# Side-chain substitutions in a minibinder against translation initiation factor IF-3

The target was translation initiation factor IF-3 from a bacterium of the candidate phyla, a protein that helps the small ribosomal subunit begin translation.

Target sequence: MNTPKNKLHRKNEDIKVPFVVLITDTGEKKDKIPTREALEMAYDRGMDLVLVADTTTPPIAKIMDWGKYKYEQTKKEQQNRKAQKIAEIKEIRLRPKTGTHDLEVKMGKIKEFLAKGHKVKISMVFRGREAMYLDKGKENLKKLIADIANIAQPESYPSYQFKRLSVTLIPIKKN

The site lay toward the C-terminal end, where a helix bearing Leu134, Lys138, Lys142 and Ile145 ran beside strands and loops bearing Pro154, Tyr157, Pro158, Tyr160 and Leu165. The binder, a 65-residue minibinder, met this surface with two helices and the loop between them.

Starting binder sequence: GDEEEDELDEELFELAGELFEIMVRRGGISPERRRRLAREFRRQRREFRRMMRRRRARRAARRRQ

A model of the two together, with the target as the first chain:
Amino acid sequence: MNTPKNKLHRKNEDIKVPFVVLITDTGEKKDKIPTREALEMAYDRGMDLVLVADTTTPPIAKIMDWGKYKYEQTKKEQQNRKAQKIAEIKEIRLRPKTGTHDLEVKMGKIKEFLAKGHKVKISMVFRGREAMYLDKGKENLKKLIADIANIAQPESYPSYQFKRLSVTLIPIKKN
Amino acid sequence: GDEEEDELDEELFELAGELFEIMVRRGGISPERRRRLAREFRRQRREFRRMMRRRRARRAARRRQ
């Protein structure tokens, strides 16, 4: 029943539906034509037939140069990943009873992310059953913040909502 | 209980202020950023106080019922 949805476009002979709405390489739209005919048109133009929408009836297919399209999409995705990485906020989650070793590991990651220019969001959740560790959680957060305060500054005032305390830090640029 | 939960929320709100003061004391926060953060603190304090008043009022109403 649930056909896996994926971003893989079916193309050419992998298109098994009997009819498609065709969009040609020049943008012309042809309503409901046999898939075999659409495939012949793509081949006559030295291109591929690509299924671009499978949720409509009939599905929509487009004539395009698949190799060129795939190259452009791969290039665009790499650019988007780079932009997201630069703007990405790295989240570090703590619990009130986070052990000393785990805290040191997370401290190292925080410093690494800040050195690379990332924003870092530090958060701790205080659920009711963890309220008995409130004092330890406070000490851990204060120590962690104190240790990095000379290389980071807050982007916003520390927030408190739904038993979660969060602070987002940005690197301090040293001369 | 309810009173213990309120105390936890108040302590956590106070902790947020303590973390901010540590960063102000040790960090190089620009004057512009410090002013923005002070405004955010005052807004958050008003919202927190409003939330606590509403919660306490609901509990008082239930006890009268």

All structures and outcomes described here were computed from predicted models of the interface, and none was measured. Each variant was made from the best design so far and compared with it.

## A16I and L19Y

Substituting A16I and L19Y together sent computed binding far down. In the binder's first helix, Ala16 had rested on the target's Pro158, and Leu19 against its Leu141, Lys142, Ile145 and Leu165. The variant could not be placed reliably on the target. The larger side chains may have crowded a close-fitting surface, but neither could be blamed individually.

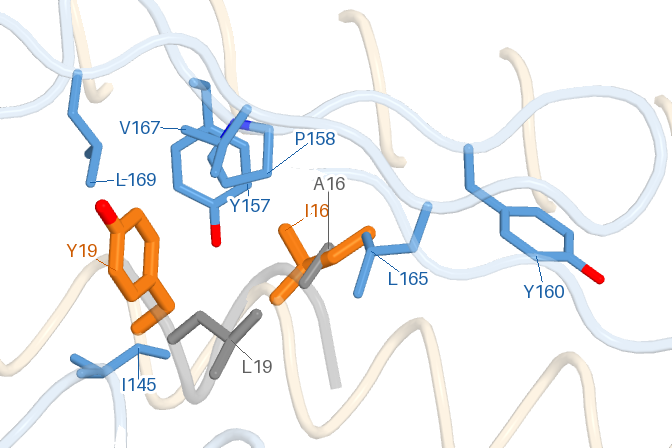
A16I and L19Y near target Ile145, Pro158 and Leu165, with old side chains in gray, new ones in orange and target residues in blue. In every panel, a dashed line is a polar contact in that particular model; some don't hold up in repeat predictions, and the text doesn't count them.

## Q44K

Q44K left computed binding about the same. Gln44, in the binder's second helix, had only grazed the target's loop around Tyr157. Lysine lay against that tyrosine, and the backbone of binder Gly17 gained a hydrogen bond to it, but the added contact brought no clear benefit.

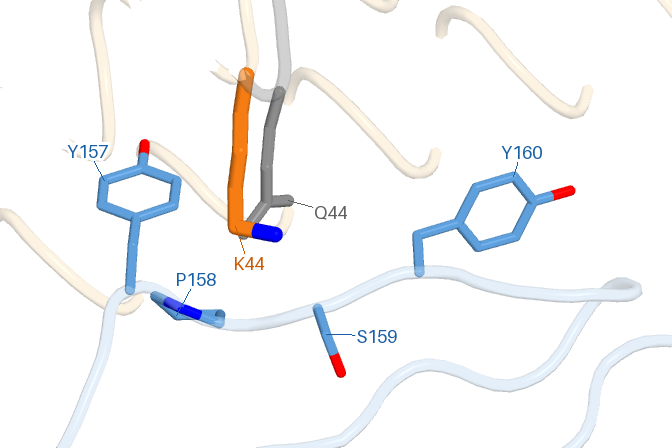
Q44K beside target Tyr157, Pro158, Ser159 and Tyr160.

## A16E

Computed binding fell steeply with A16E. Glutamate gave up alanine's contact with target Pro158 and lay against Tyr160 and Leu165. Binder Phe20 also lost Pro158, although binder Asp9 and Leu12 picked up contacts. A likely explanation was the cost of enclosing a charged group among largely nonpolar neighbours.

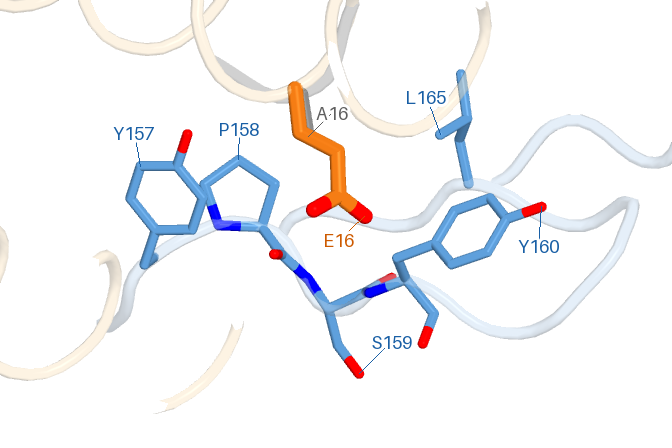
A16E among target Pro158, Tyr160 and Leu165.

## E40D

E40D made little difference to computed binding. Glu40, in the binder's second helix, had touched target Ser156 and hydrogen-bonded to the backbone of Tyr157. The shorter aspartate merely lay against Tyr157, while binder Gln44 took up a bond to that backbone, perhaps compensating.

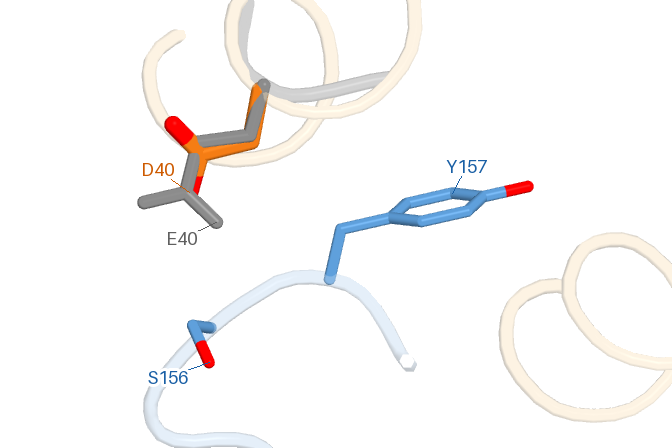
E40D beside target Ser156 and Tyr157.

## L8D and E40Y

With L8D and E40Y combined, computed binding held roughly level. Aspartate at position 8, early in the binder's first helix, still touched target Leu134 as leucine had. Tyrosine at position 40 lost glutamate's hydrogen bond and only brushed target Tyr157. Neither original side chain appeared essential, though opposing effects could have cancelled.

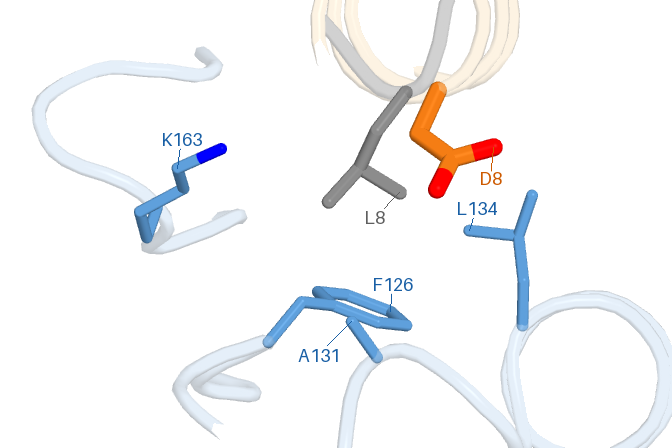
L8D near target Phe126, Ala131, Leu134 and Lys163.

## D9S

D9S produced no clear shift in computed binding. Binder Asp9 had formed a hydrogen bond to target Tyr160 and a salt bridge with Lys163, whereas serine made no lasting contact. Binder Glu5 lost its own bridge to Lys163. These pairings may have been worth little because water competes for exposed charges, or new hydrogen bonds from binder Gly17 and Arg33 may have offset their loss.

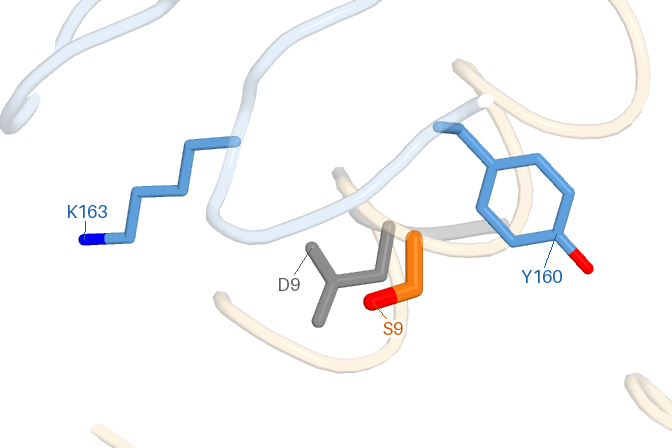
D9S beside target Tyr160 and Lys163.

## L37M and E40N

Computed binding was essentially unchanged by L37M and E40N. In the binder's second helix, methionine retained leucine's contacts with target Pro154 and Ser156 but not Tyr157. Asparagine scarcely reached Tyr157, so the backbone hydrogen bond from position 40 again seemed dispensable.

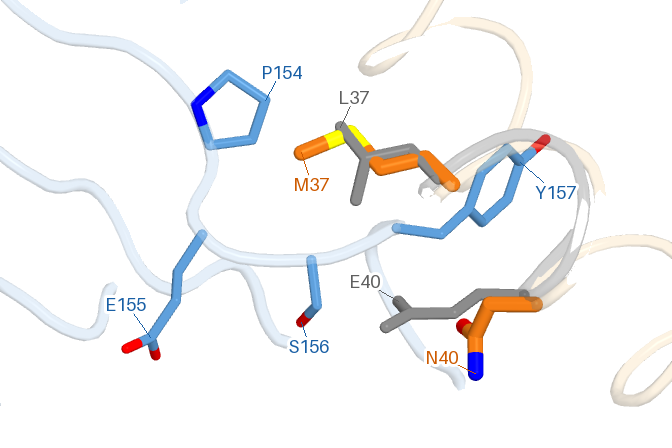
L37M and E40N along target Pro154, Ser156 and Tyr157.

## R26F

R26F neither raised nor lowered computed binding appreciably. Arg26, at the end of the binder's first helix, had lain over target Ala146 and Ala149 and hydrogen-bonded to the Ala146 backbone. Phenylalanine only skimmed Ala149 and Asn150, suggesting that arginine's contacts had contributed little.

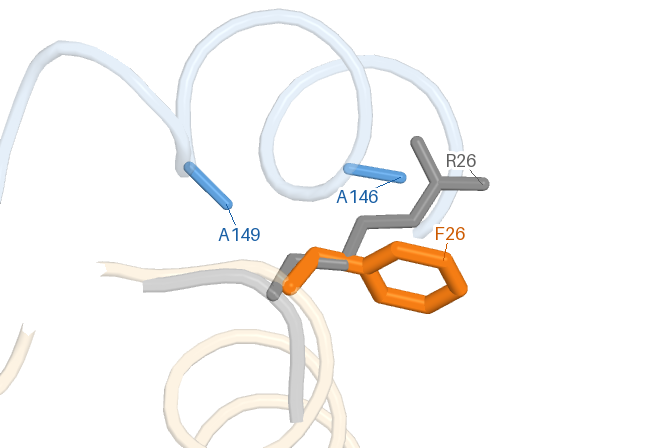
R26F beside target Ala146 and Ala149.

## L8F

After L8F, computed binding stayed about where it was. The ring reached beyond target Leu134 to Phe126, Ala131 and Lys163, while binder Glu5 lost its salt bridge with Lys163. Covering more of this end of the site gave no net advantage, and the starting sequence remained the best design so far.

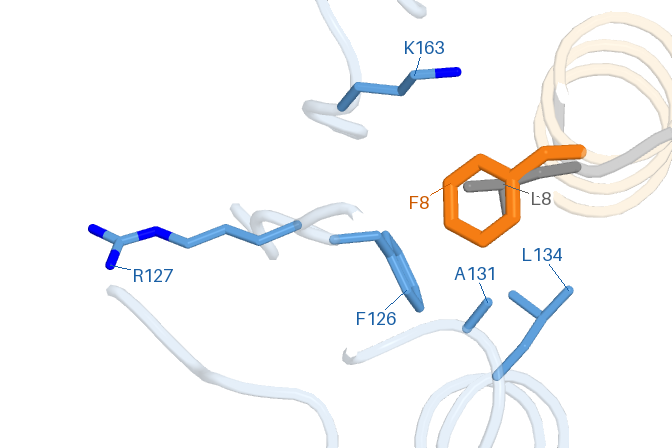
L8F among target Phe126, Ala131, Leu134 and Lys163.

## M23F

M23F raised computed binding, and the variant became the best design so far. Met23, late in the binder's first helix, had touched target Ile145, Pro154 and Val167. Phenylalanine kept Ile145 and Pro154 and, in place of Val167, reached Ala149, Gln153 and Leu169. The broad, rigid ring probably filled the hydrophobic hollow between the target's helix and strands better than flexible methionine, even though binder Leu19 lost contact with Ile145.

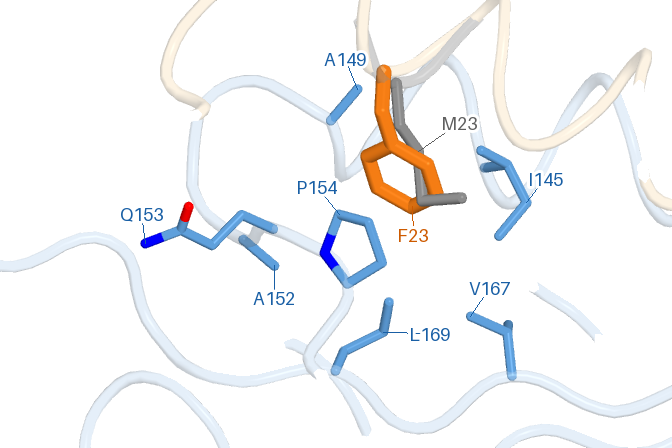
M23F among target Ile145, Ala149, Gln153, Pro154 and Leu169.

## A16T and R33E

Computed binding went up with A16T and R33E, and both substitutions were carried forward. Binder Thr16 kept alanine's contact with target Pro158 and added Ser159, Tyr160 and Leu165, which binder Leu19 no longer touched. In the second helix, Glu33 hydrogen-bonded to target Gln153 as arginine had, but no longer lay against it.

Being small and uncharged, threonine may have fitted where glutamate, and possibly the bulkier isoleucine, had not. The charge reversal at position 33 could also have helped, however, and no variant separated the two.

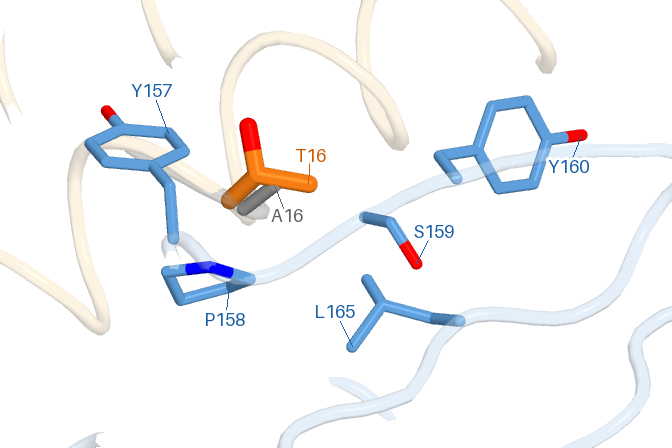
A16T among target Pro158, Ser159, Tyr160 and Leu165.

## E11F and F23A

E11F with F23A brought computed binding down sharply. In the binder's first helix, Phe11 lay against target Leu134 and Lys138. This removed both glutamate's salt bridge to Lys138 and its unfavourable closeness to Asp135, and binder Glu18 formed a bridge to Lys138 instead. Ala23 retained only target Pro154 of the ring's former partners. Emptying that hollow was the likelier cause, given the result of M23F, although E11F was never tested alone.

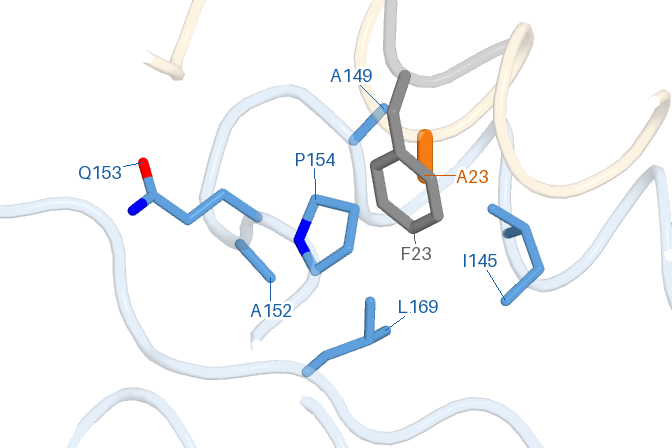
F23A among target Ile145, Ala149, Pro154 and Leu169.

## F41G

F41G increased computed binding, giving a new best design so far. Phe41, in the binder's second helix, had rested against target Tyr157, which glycine hardly reached, and binder Phe20 lost a contact with Pro154. The contacts did not explain the gain, particularly as glycine usually destabilizes helices.

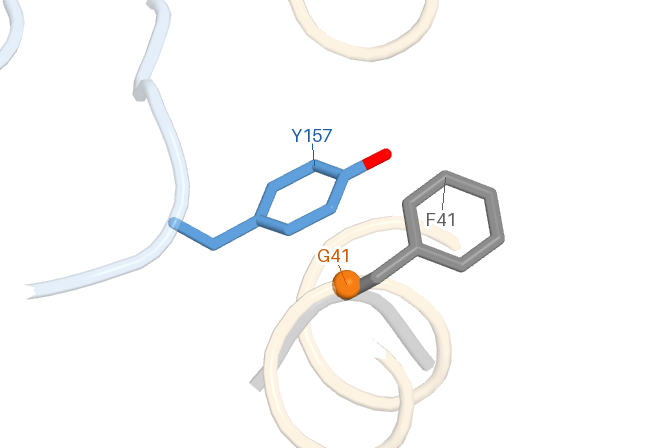
F41G beside target Tyr157.

## L8R

Computed binding hardly responded to L8R. Binder Arg8 lay against target Leu134 just as leucine had. Position 8 had now accepted acidic, aromatic and basic side chains, as might be expected at a partly exposed edge of the interface.

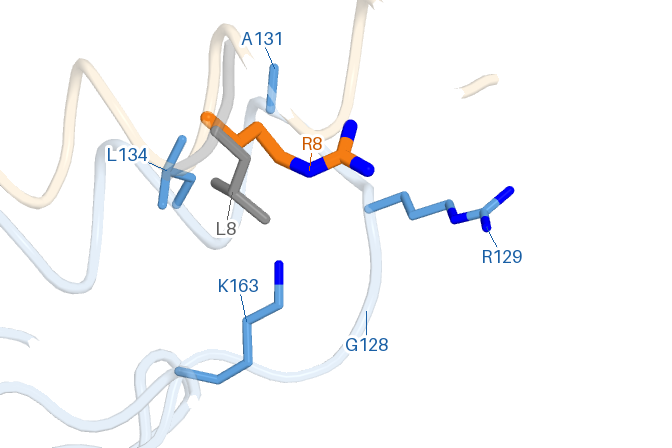
L8R near target Ala131, Leu134 and Lys163.

## Q44K in the altered binder

Q44K, made this time in the design containing Gly41, left computed binding much as before. Here binder Gln44 had been hydrogen-bonded to the backbone of target Tyr157. Lysine traded that bond for simple contact with the tyrosine, apparently an even exchange.

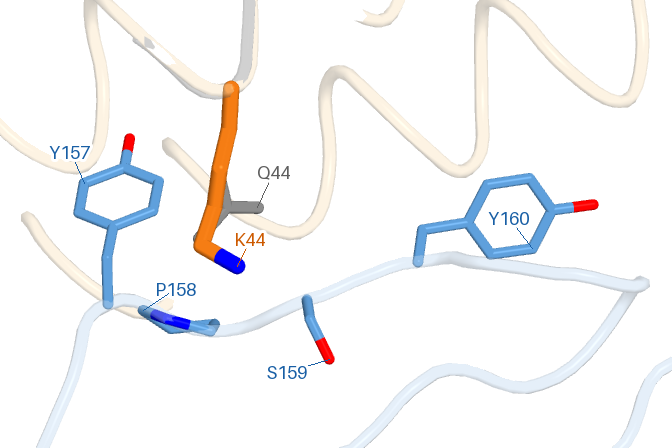
Q44K near target Tyr157, Pro158 and Tyr160.

## G28N

G28N had no evident effect on computed binding. Gly28, in the binder's connecting loop, had made only glancing contact with target Gln153 and Ile172. Asparagine added an equally faint touch on Asn150, consistent with a position on the fringe of the site.

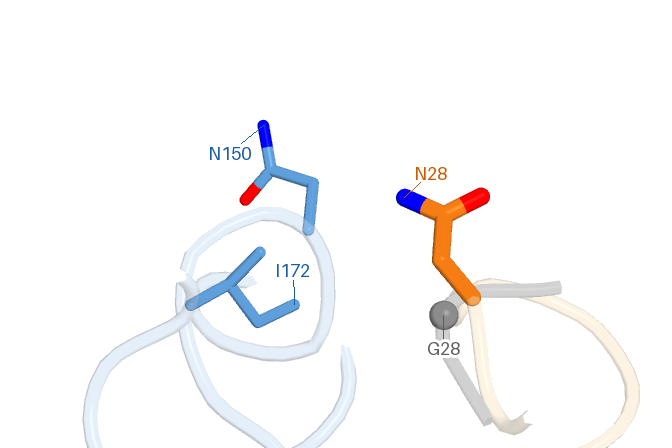
G28N near target Asn150 and Ile172.

## R36A

With R36A, computed binding remained similar. Arg36, in the binder's second helix, had hydrogen-bonded to the backbone of target Glu155, and alanine made no persistent contact. Binder Glu33 regained a bond to target Gln153 and binder Glu40 settled against Tyr157, possibly making up the difference.

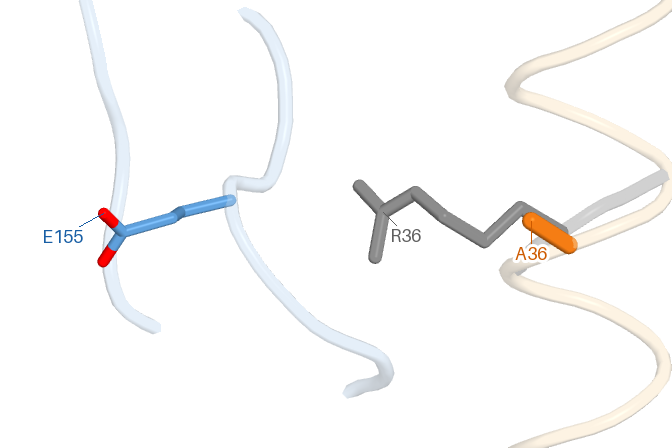
R36A beside target Glu155.

## What the predictions favored at this site

The overall best design carried A16T, M23F, R33E and F41G. Its computed binding was far above that of the starting design, and its interface was predicted with confidence.

Final binder sequence: GDEEEDELDEELFELTGELFEIFVRRGGISPEERRRLAREGRRQRREFRRMMRRRRARRAARRRQ

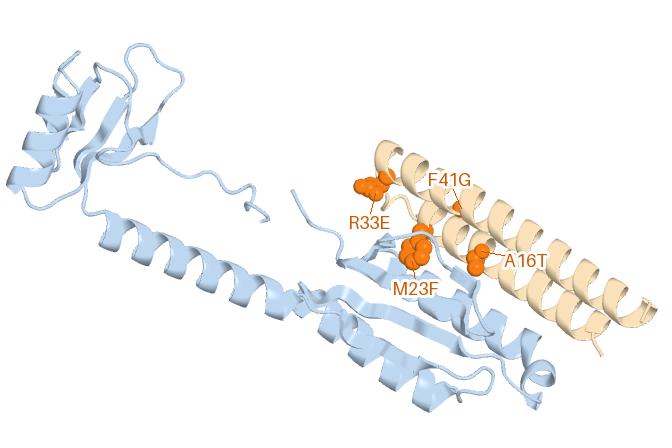
The final complex, with the target in pale blue, the binder in pale orange and side chains that differ from the start as orange spheres.

The binder's first helix carried most of the modelled interface. The predictions favored a large hydrophobic ring at position 23, against target Ile145, Pro154 and Leu169, and a small, uncharged residue at position 16, beside target Pro158 and Tyr160. Threonine served there, with its gain shared with Glu33. Binder Leu12, Leu15, Leu19, Phe20 and Ile22 completed the nonpolar face, while Glu11 and Glu18 paired with target Lys138 and Lys142, though none of these was varied alone.

In the second helix, the predictions preferred glycine to phenylalanine at position 41, for reasons that remained unclear. Binder positions 8, 9, 26, 28, 36, 37, 40 and 44 tolerated the substitutions tried, and gaining or losing polar contacts there changed little. The changes to avoid, on these predictions, were glutamate at position 16, added bulk at positions 16 and 19 together, and probably any substitution that empties the hollow at position 23.